The target is an aminoacyl-tRNA synthetase from Burkholderiales, with this sequence: MRMNDQEYFRSCIAKERHLAQLLGHQHIEECYESAGTLWDNAQALPQWTRDWGACGSLMTRFGITVVYGKESGQPETSFATMGSTVVHFADHPNRDRAVMFGIVREVVFLLEHGKAAKAAPETSSGLS

The site combines a helical face with a neighbouring stretch of strands and loops rich in acidic and aromatic residues. The binder is an antibody Fv, which starts as: VH: EVQLVQSGAEVKKPGSSVKVSCKASGGSIRNDVASWVRQAPGQGLEWMGVIIPIYGLTDYAQKFQGRVTITADESTSTAYMELSSLRSEDTAVYYCARFGLKRGGKLISYWGQGTLVTVSS VL: NFMLTQPHSVSESPGKTVTISCTRSSGSIGSSSVQWYQQRPGSAPTTVIYRSKYRPSGVPDRFSGSIDSSSNSASLTISGLKTEDEADYYCQSGELLTLVRVFGGGTKLTVL

In silico complex, binder last:
């Protein structure tokens, strides 16, 4: 059974907070005046479950491959896998959100189990 | 630069409804937070409710629960507030306010020009 | 659920410093971000502080915000007062875990 929209919103923020902690952020504050953006002091943290640019950077850092699948007897793809993680599109608002959530889950799993590439806190790279 | 343009002033009879629009030009309401705030003559700001369109989330001040409905249309970058069962004490300027992020993580905040709604018999 | 209480008015001379308080009636002031808005007569509000202490682009650095856990309050401090700072000021905060927000009653700042 799919979460209601408020529960889904809270679960996305919780995953982003967990990832930020694993990436070394120590002072994480939520500000929903910026759509639930997490902040480390003056730095807005990437919205990894909600922004393809941020999520895509995780894919390249951690070598995440997404494989699309369909259940037996179905004509259309209905789920995706990324390493040990499986997401079913029906459990999410849409396919994009499902895939981004799954990528973040897999990165969290890799970081917790010590198999990830070297991780560092994300910072803005546009300052020059 | 994003500008918020609200619909024009309205005069309404008690018991009727009003729907105020708030269009963003030069930008999108995607990933933003749209609030509705009113101000009765000579009074302070009063929060009415909010929508976060990307999540389909709304919430309302208890005072307006059951009388207010806030919606958004992403294709036109427009947020709407509808207030029903109008009373004379609903006479106020109604503002929309939107908050969002720019590249580089800076918070941006925009306010519409306000919409006067007068409720009189 | 909770209220934010502000002084009805404050006044101070040009060049001086004023502090406007915002006291939360229940729950911790630090549990959610505090925004501050400036409203000049006849105009829509503008944001001068977000997340309790940060300034949007274009807001002079003489505006600052702070939190005091012991008095359960937020403060807006304006140093080097200018006549253009004469306005109504509102604080705003919210409940943790909901989308509900609350405004303070507003403070009229007069620059004499």
């Amino acid at each position: 059974m799919r979460m209601n929209d408020q529960e889904y919103f809270r679960s996305c923020i919780a995953k982003e907070r967990h990832l930020a902690q694993l990436l070394g952020h120590q002072h994480i504050e939520e500000c929903y005046e910026s759509a639930g953006t997490l902040w480390d002091n003056a730095q807005a943290l990437p919205q990894w479950t909600r922004d393809w640019g941020a999520c895509g950077s995780l894919m390249t850092r951690f070598g995440i491959t997404v494989v699309y699948g369909k259940e037996s007897g179905q004509p259309e793809t209905s789920f995706a896998t990324m390493g040990s993680t499986v997401v079913h599109f029906a459990d999410h608002p849409n396919r994009d959100r499902a895939v981004m959530f799954g990528i973040v889950r897999e990165v969290v799993f890799l970081l917790e189990h010590g198999k990830a590439a070297k991780a560092a806190p994300e910072t803005s790279s546009g300052l020059s | 630069e994003v500008q918020l343009v609200q619909s024009g002033a309205e005069v309404k009879k008690p018991g009727s409804s009003v729907k105020v629009s708030c269009k963003a030009s030069g930008g999108s309401i995607r990933n933003d937070v749209a609030s509705w705030v009113r101000q009765a003559p000579g009074q302070g700001l009063e929060w009415m409710g909010v929508i976060i369109p990307i999540y389909g989330l709304t919430d309302y001040a208890q005072k307006f629960q059951g009388r207010v409905t806030i919606t958004a249309d992403e294709s036109t970058s427009t947020a709407y507030m509808e207030l029903s069962s109008l009373r004379s004490e609903d006479t106020a300027v109604y503002y929309c306010a939107r908050f969002g992020l720019k590249r580089g993580g800076k918070l941006i905040s925009y306010w519409g020009q306000g919409t006067l709604v007068t409720v009189s018999s | 659920n909770f209220m934010l209480t502000q002084p009805h008015s404050v006044s101070e001379s040009p060049g001086k410093t004023v502090t406007i308080s915002c006291t939360r009636s229940s729950g911790s002031i630090g549990s959610s971000s505090v925004q501050w808005y400036q409203q000049r007569p006849g105009s829509a509000p503008t944001t001068v502080i977000y997340r309790s202490k940060y300034r949007p682009s274009g807001v002079p650095d003489r505006f600052s915000g702070s939190i005091d856990s012991s008095s359960n309050s937020a403060s807006l401090t304006i140093s080097g007062l200018k006549t253009e700072d004469e306005a109504d000021y509102y604080c705003q905060s919210g409940e943790l875990l909901t989308l509900v927000r609350v405004f303070g009653g507003g403070t009229k700042l007069t620059v004499l």

Structures and outcomes alike are computed, with changes in binding judged by a model's score rather than by experiment. Numbering runs sequentially along each chain, not by an antibody scheme, and residues without a heavy-chain or light-chain label belong to the target.

What happens when heavy-chain I52F in CDR-H2 is paired with light-chain R101Y in CDR-L3? The candidate ranks better than the start and becomes the current lead. The phenylalanine keeps the contact with A35 and also reaches Y32. The tyrosine still lies against Y32, but trades arginine's salt bridge to E33 for a hydrogen bond. Nearby, heavy-chain D59 gains a hydrogen bond to Y32. Aromatic packing plausibly helps, though neither swap can be credited alone.

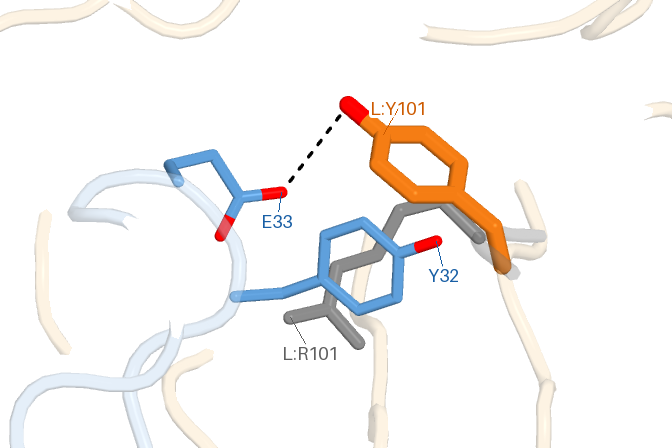
Light-chain R101Y beside Y32 and E33, with the old binder laid onto the new pose (old side chain gray, new orange, target blue). The close-ups each come from a single predicted structure, whose polar contacts are dashed; the discussion ignores those that don't recur across predictions.

How do heavy-chain L57N in CDR-H2 and light-chain R51T in CDR-L2 fare? They give a far poorer predicted binder and are dropped. The leucine rests on D5 and F9, while the arginine pairs with E29, touches C31 and W39, and hydrogen-bonds to the N41 backbone. Short polar replacements probably cannot do this work, but the candidate cannot be placed reliably, so its contacts are unknown.

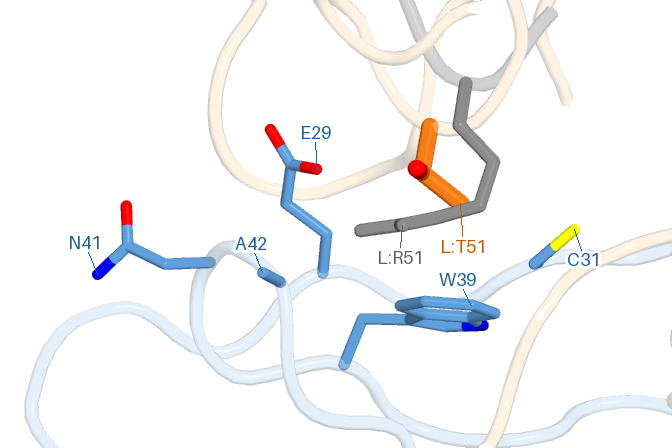
Light-chain R51T with E29, C31, W39 and N41.

What about heavy-chain I54K and L57I, both in CDR-H2? Predicted affinity is higher, and both are carried forward. The isoleucine keeps D5 and F9 and adds Q6, whereas heavy-chain position 54 has no lasting contact before or after. A better fit against the helix is a reasonable inference, though the lysine may contribute indirectly.

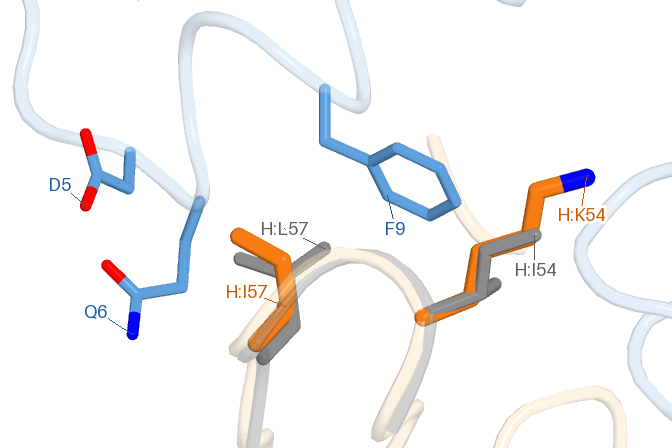
Heavy-chain L57I and I54K with D5, Q6 and F9.

Where do light-chain R51N and the CDR-L3 swap light-chain L99E leave the design? It ranks worse, so the current lead stays. Asparagine touches C31 and W39 but loses the E29 salt bridge and the bond to N41. The glutamate gives up leucine's contact with R10 and forms no steady pair with it, despite their opposite charges.

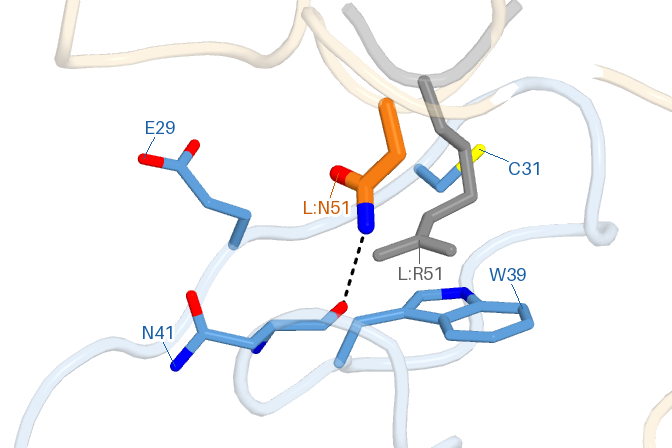
Light-chain R51N with E29, C31, W39 and N41.

What follows from light-chain S33H in CDR-L1 together with light-chain R51W? The candidate is far inferior by the score. Histidine keeps its hold on E29 but loses serine's hydrogen bonds to the E30 backbone. Tryptophan lies against C31 and W39 without replacing arginine's polar links, suggesting that bulk is no substitute for them.

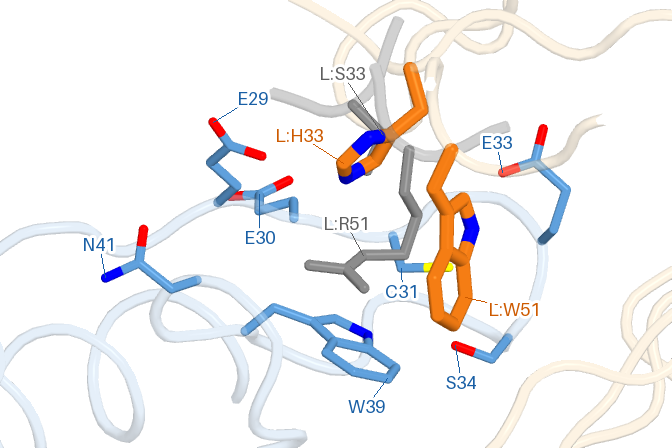
Light-chain R51W and S33H with E29, E30, C31 and W39.

How does the design respond to heavy-chain V33H in CDR-H1 and light-chain Q35Y in CDR-L1? Predicted affinity is lower. Valine spans E33, S34 and A35, while histidine meets only E33. Tyrosine also touches E33, but without glutamine's hydrogen bond. Larger rings may fit poorly around this glutamate.

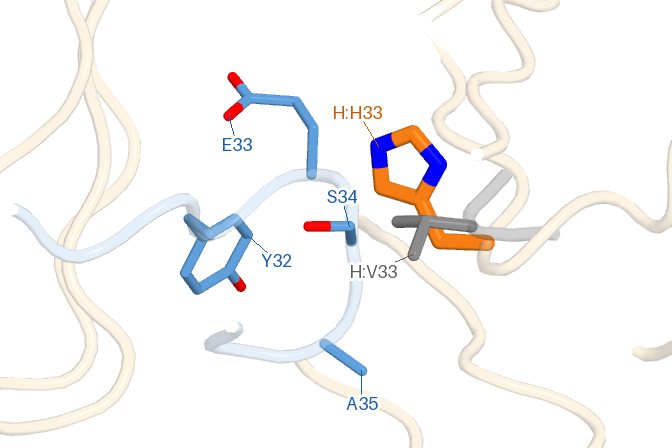
Heavy-chain V33H with Y32, E33, S34 and A35.

What is the effect of light-chain S28N in CDR-L1 and light-chain T98R in CDR-L3? The candidate is superior by the score and takes over as the current lead. Neither position steadily touches the target before or after, so the contacts do not explain the gain.

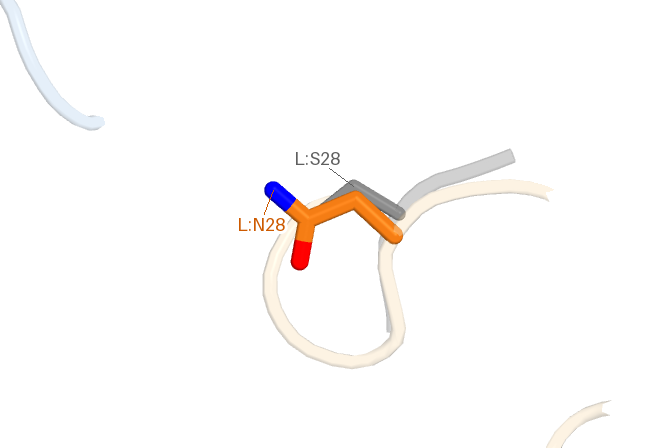
Light-chain S28N, with no target residue close enough to draw.

How do heavy-chain V50N in CDR-H2 and light-chain S31Y in CDR-L1 compare with that lead? They rank far worse. The valine only grazes Y32, and the asparagine makes no steady contact. The tyrosine preserves serine's backbone bond to E30. Elsewhere, however, heavy-chain V33 loses E33 and A35, and heavy-chain F52 loses Y32, so the harm may come from a shift across the interface.

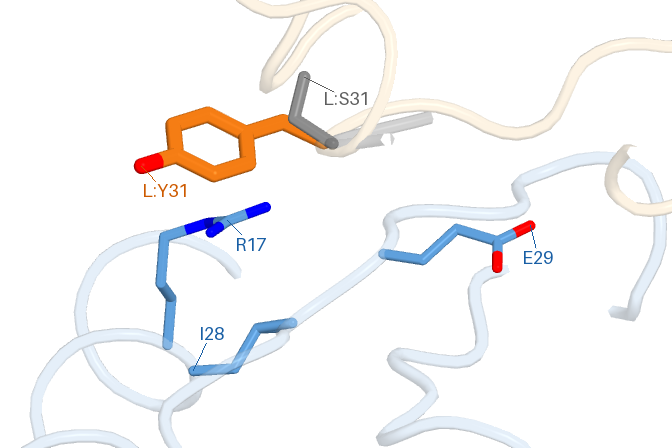
Light-chain S31Y with R17, I28 and E29.

What comes of heavy-chain L107F in CDR-H3 with light-chain Y54L in CDR-L2? The result is a poorer predicted binder. Phenylalanine meets E33 just as leucine does, and removing the tyrosine costs only glancing contacts with N41 and A42. Light-chain L96 also loses its backbone bond to R10, but these small changes leave the cause uncertain.

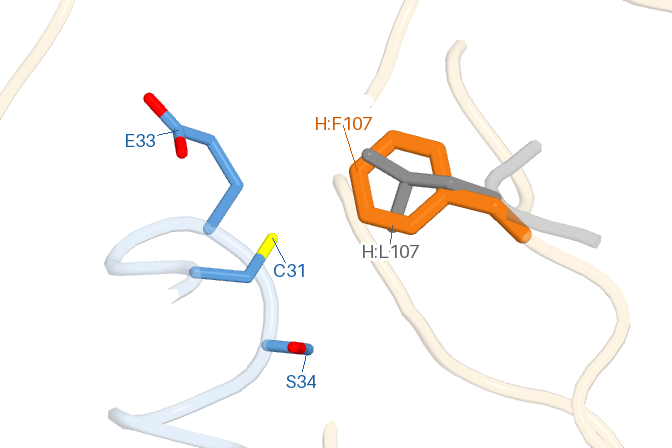
Heavy-chain L107F with C31, E33 and S34.

What if light-chain S31L accompanies light-chain Q92K in CDR-L3? Predicted affinity is much lower. Lysine turns a hydrogen bond with E33 into a salt bridge, but light-chain Q35 loses its own bond to that glutamate, and the leucine lacks serine's backbone link to E30. One new charge pair apparently cannot make up for a disturbed hydrogen-bond network.

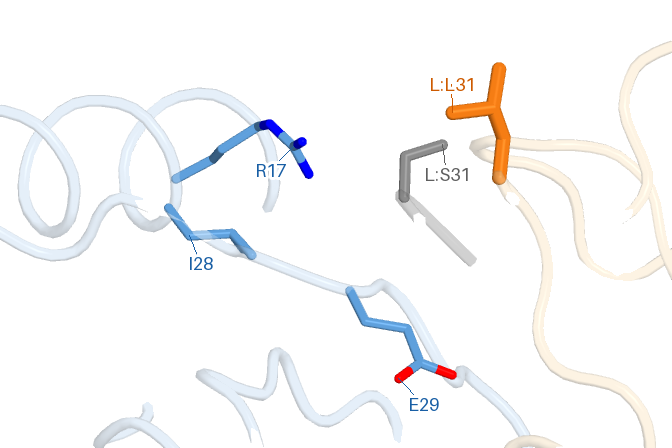
Light-chain S31L with R17, I28 and E29.

How does a candidate with light-chain S32H in CDR-L1 and light-chain L96N in CDR-L3 rank? It ranks far worse. The leucine sits against F9 and Y32 while its backbone bonds to R10 and E30, but asparagine merely brushes E30 and Y32. Histidine loses serine's faint contacts with E29 and E30. Removing a hydrophobic anchor is a likely cause, though the swaps are not separated.

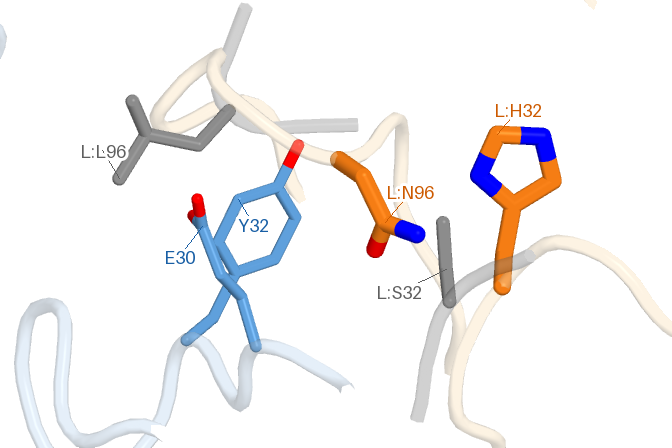
Light-chain L96N and S32H with E30 and Y32, the old binder laid onto the new pose.

And light-chain S32N with the CDR-L3 swap light-chain L97K? This candidate is inferior by the score. Asparagine gains a hydrogen bond to E30, but lysine scarcely reaches R10, whereas leucine covers R10, I13 and A14. That helical patch probably prefers a nonpolar partner to another positive charge.

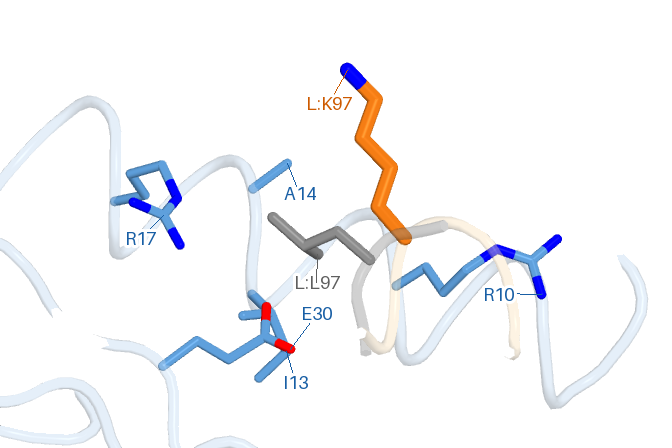
Light-chain L97K with R10, I13, A14 and R17.

What results from light-chain S32Y plus light-chain Y101R, which restores the starting arginine? Predicted affinity is lower. The new tyrosine touches E30 and the arginine regains its E33 salt bridge, yet heavy-chain V33 loses E33 and A35, and heavy-chain D59 loses its bond to Y32. Like the first candidate, this hints that tyrosine suits light-chain position 101 better, although both comparisons include a second swap.

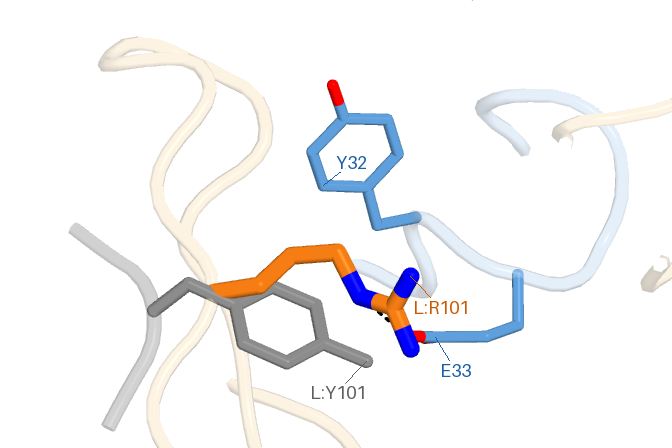
Light-chain Y101R with Y32 and E33.

How do light-chain S33L and Y101I perform together? They make a far poorer predicted binder. Leucine still touches E29 and C31, but the backbone pairing with E30 disappears. Isoleucine keeps Y32 and lets go of E33. Both retain some packing while sacrificing hydrogen bonds, which may explain the drop.

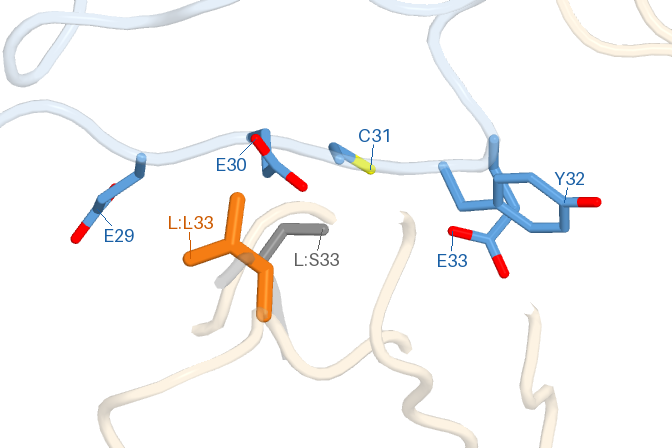
Light-chain S33L with the target stretch from E29 to E33.

Where does the pairing of light-chain R51F and L96I land? It ranks worse. Isoleucine keeps leucine's contacts and adds packing with I13, E30 and G36. Phenylalanine, however, forfeits arginine's links to E29 and N41, and light-chain Q35 and Q92 both lose their bonds to E33. The polar losses seem to outweigh the wider packing.

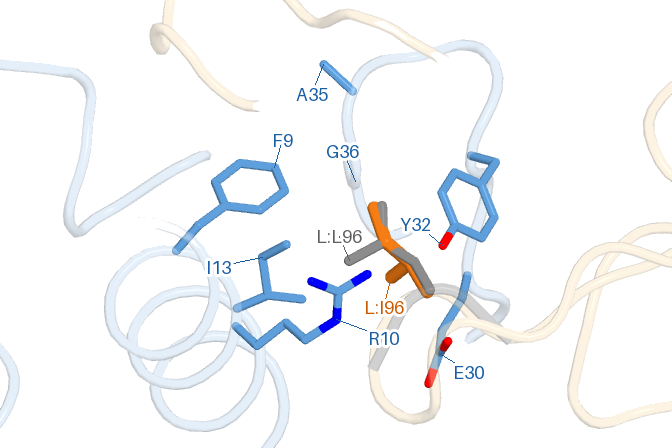
Light-chain L96I with F9, R10, I13, E30, Y32 and G36.

What do heavy-chain L107V and light-chain Y101N produce? The candidate is inferior by the score. Valine keeps E33 and adds S34, but asparagine loses Y32 and hardly meets E33. Heavy-chain D59 also parts from R10 and Y32. Asparagine is probably too short to take over tyrosine's combined packing and hydrogen bonding.

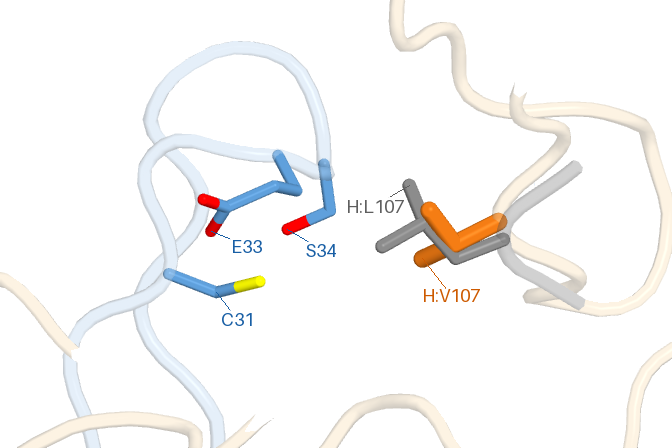
Heavy-chain L107V with C31, E33 and S34.

The best design overall is the seventh candidate, carrying heavy-chain I52F, I54K and L57I with light-chain S28N, T98R and R101Y. It ranks far better than the start, and its interface is predicted with confidence. Its sequence is: VH: EVQLVQSGAEVKKPGSSVKVSCKASGGSIRNDVASWVRQAPGQGLEWMGVIFPKYGITDYAQKFQGRVTITADESTSTAYMELSSLRSEDTAVYYCARFGLKRGGKLISYWGQGTLVTVSS VL: NFMLTQPHSVSESPGKTVTISCTRSSGNIGSSSVQWYQQRPGSAPTTVIYRSKYRPSGVPDRFSGSIDSSSNSASLTISGLKTEDEADYYCQSGELLRLVYVFGGGTKLTVL

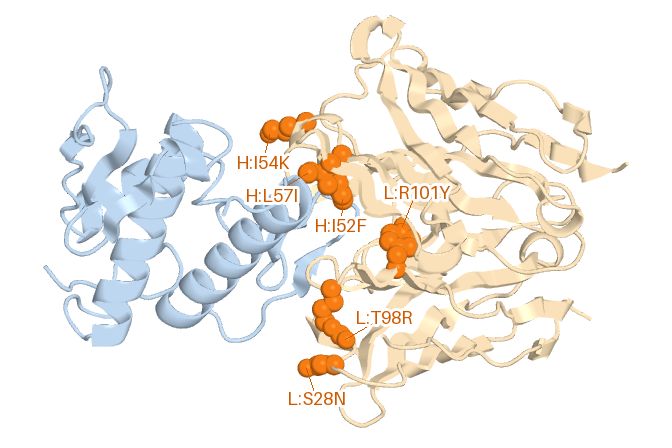
The whole final complex, with the target pale blue, the binder pale orange and side chains that differ from the start as orange spheres.

The predictions favor a binder that surrounds Y32 with aromatic rings and offers E33 neutral hydrogen-bond donors. Heavy-chain F52 and light-chain Y101 supply the rings, and light-chain Q35, Q92 and Y101 the donors, with compact heavy-chain V33 alongside. On the helix, they favor aliphatic side chains at heavy-chain position 57 and light-chain positions 96, 97 and 99, while heavy-chain D59 pairs with R10. Along the strand, they favor small serines at light-chain positions 31 and 33 for backbone pairing with E30, and light-chain R51 to link E29, W39 and N41.

Because every candidate carries two swaps, these preferences remain inferences. The changes to avoid appear to be replacing light-chain R51, enlarging the CDR-L1 serines, putting polar residues on the helix-facing anchors, and adding a salt bridge to E33 or extra packing at the expense of the surrounding hydrogen bonds.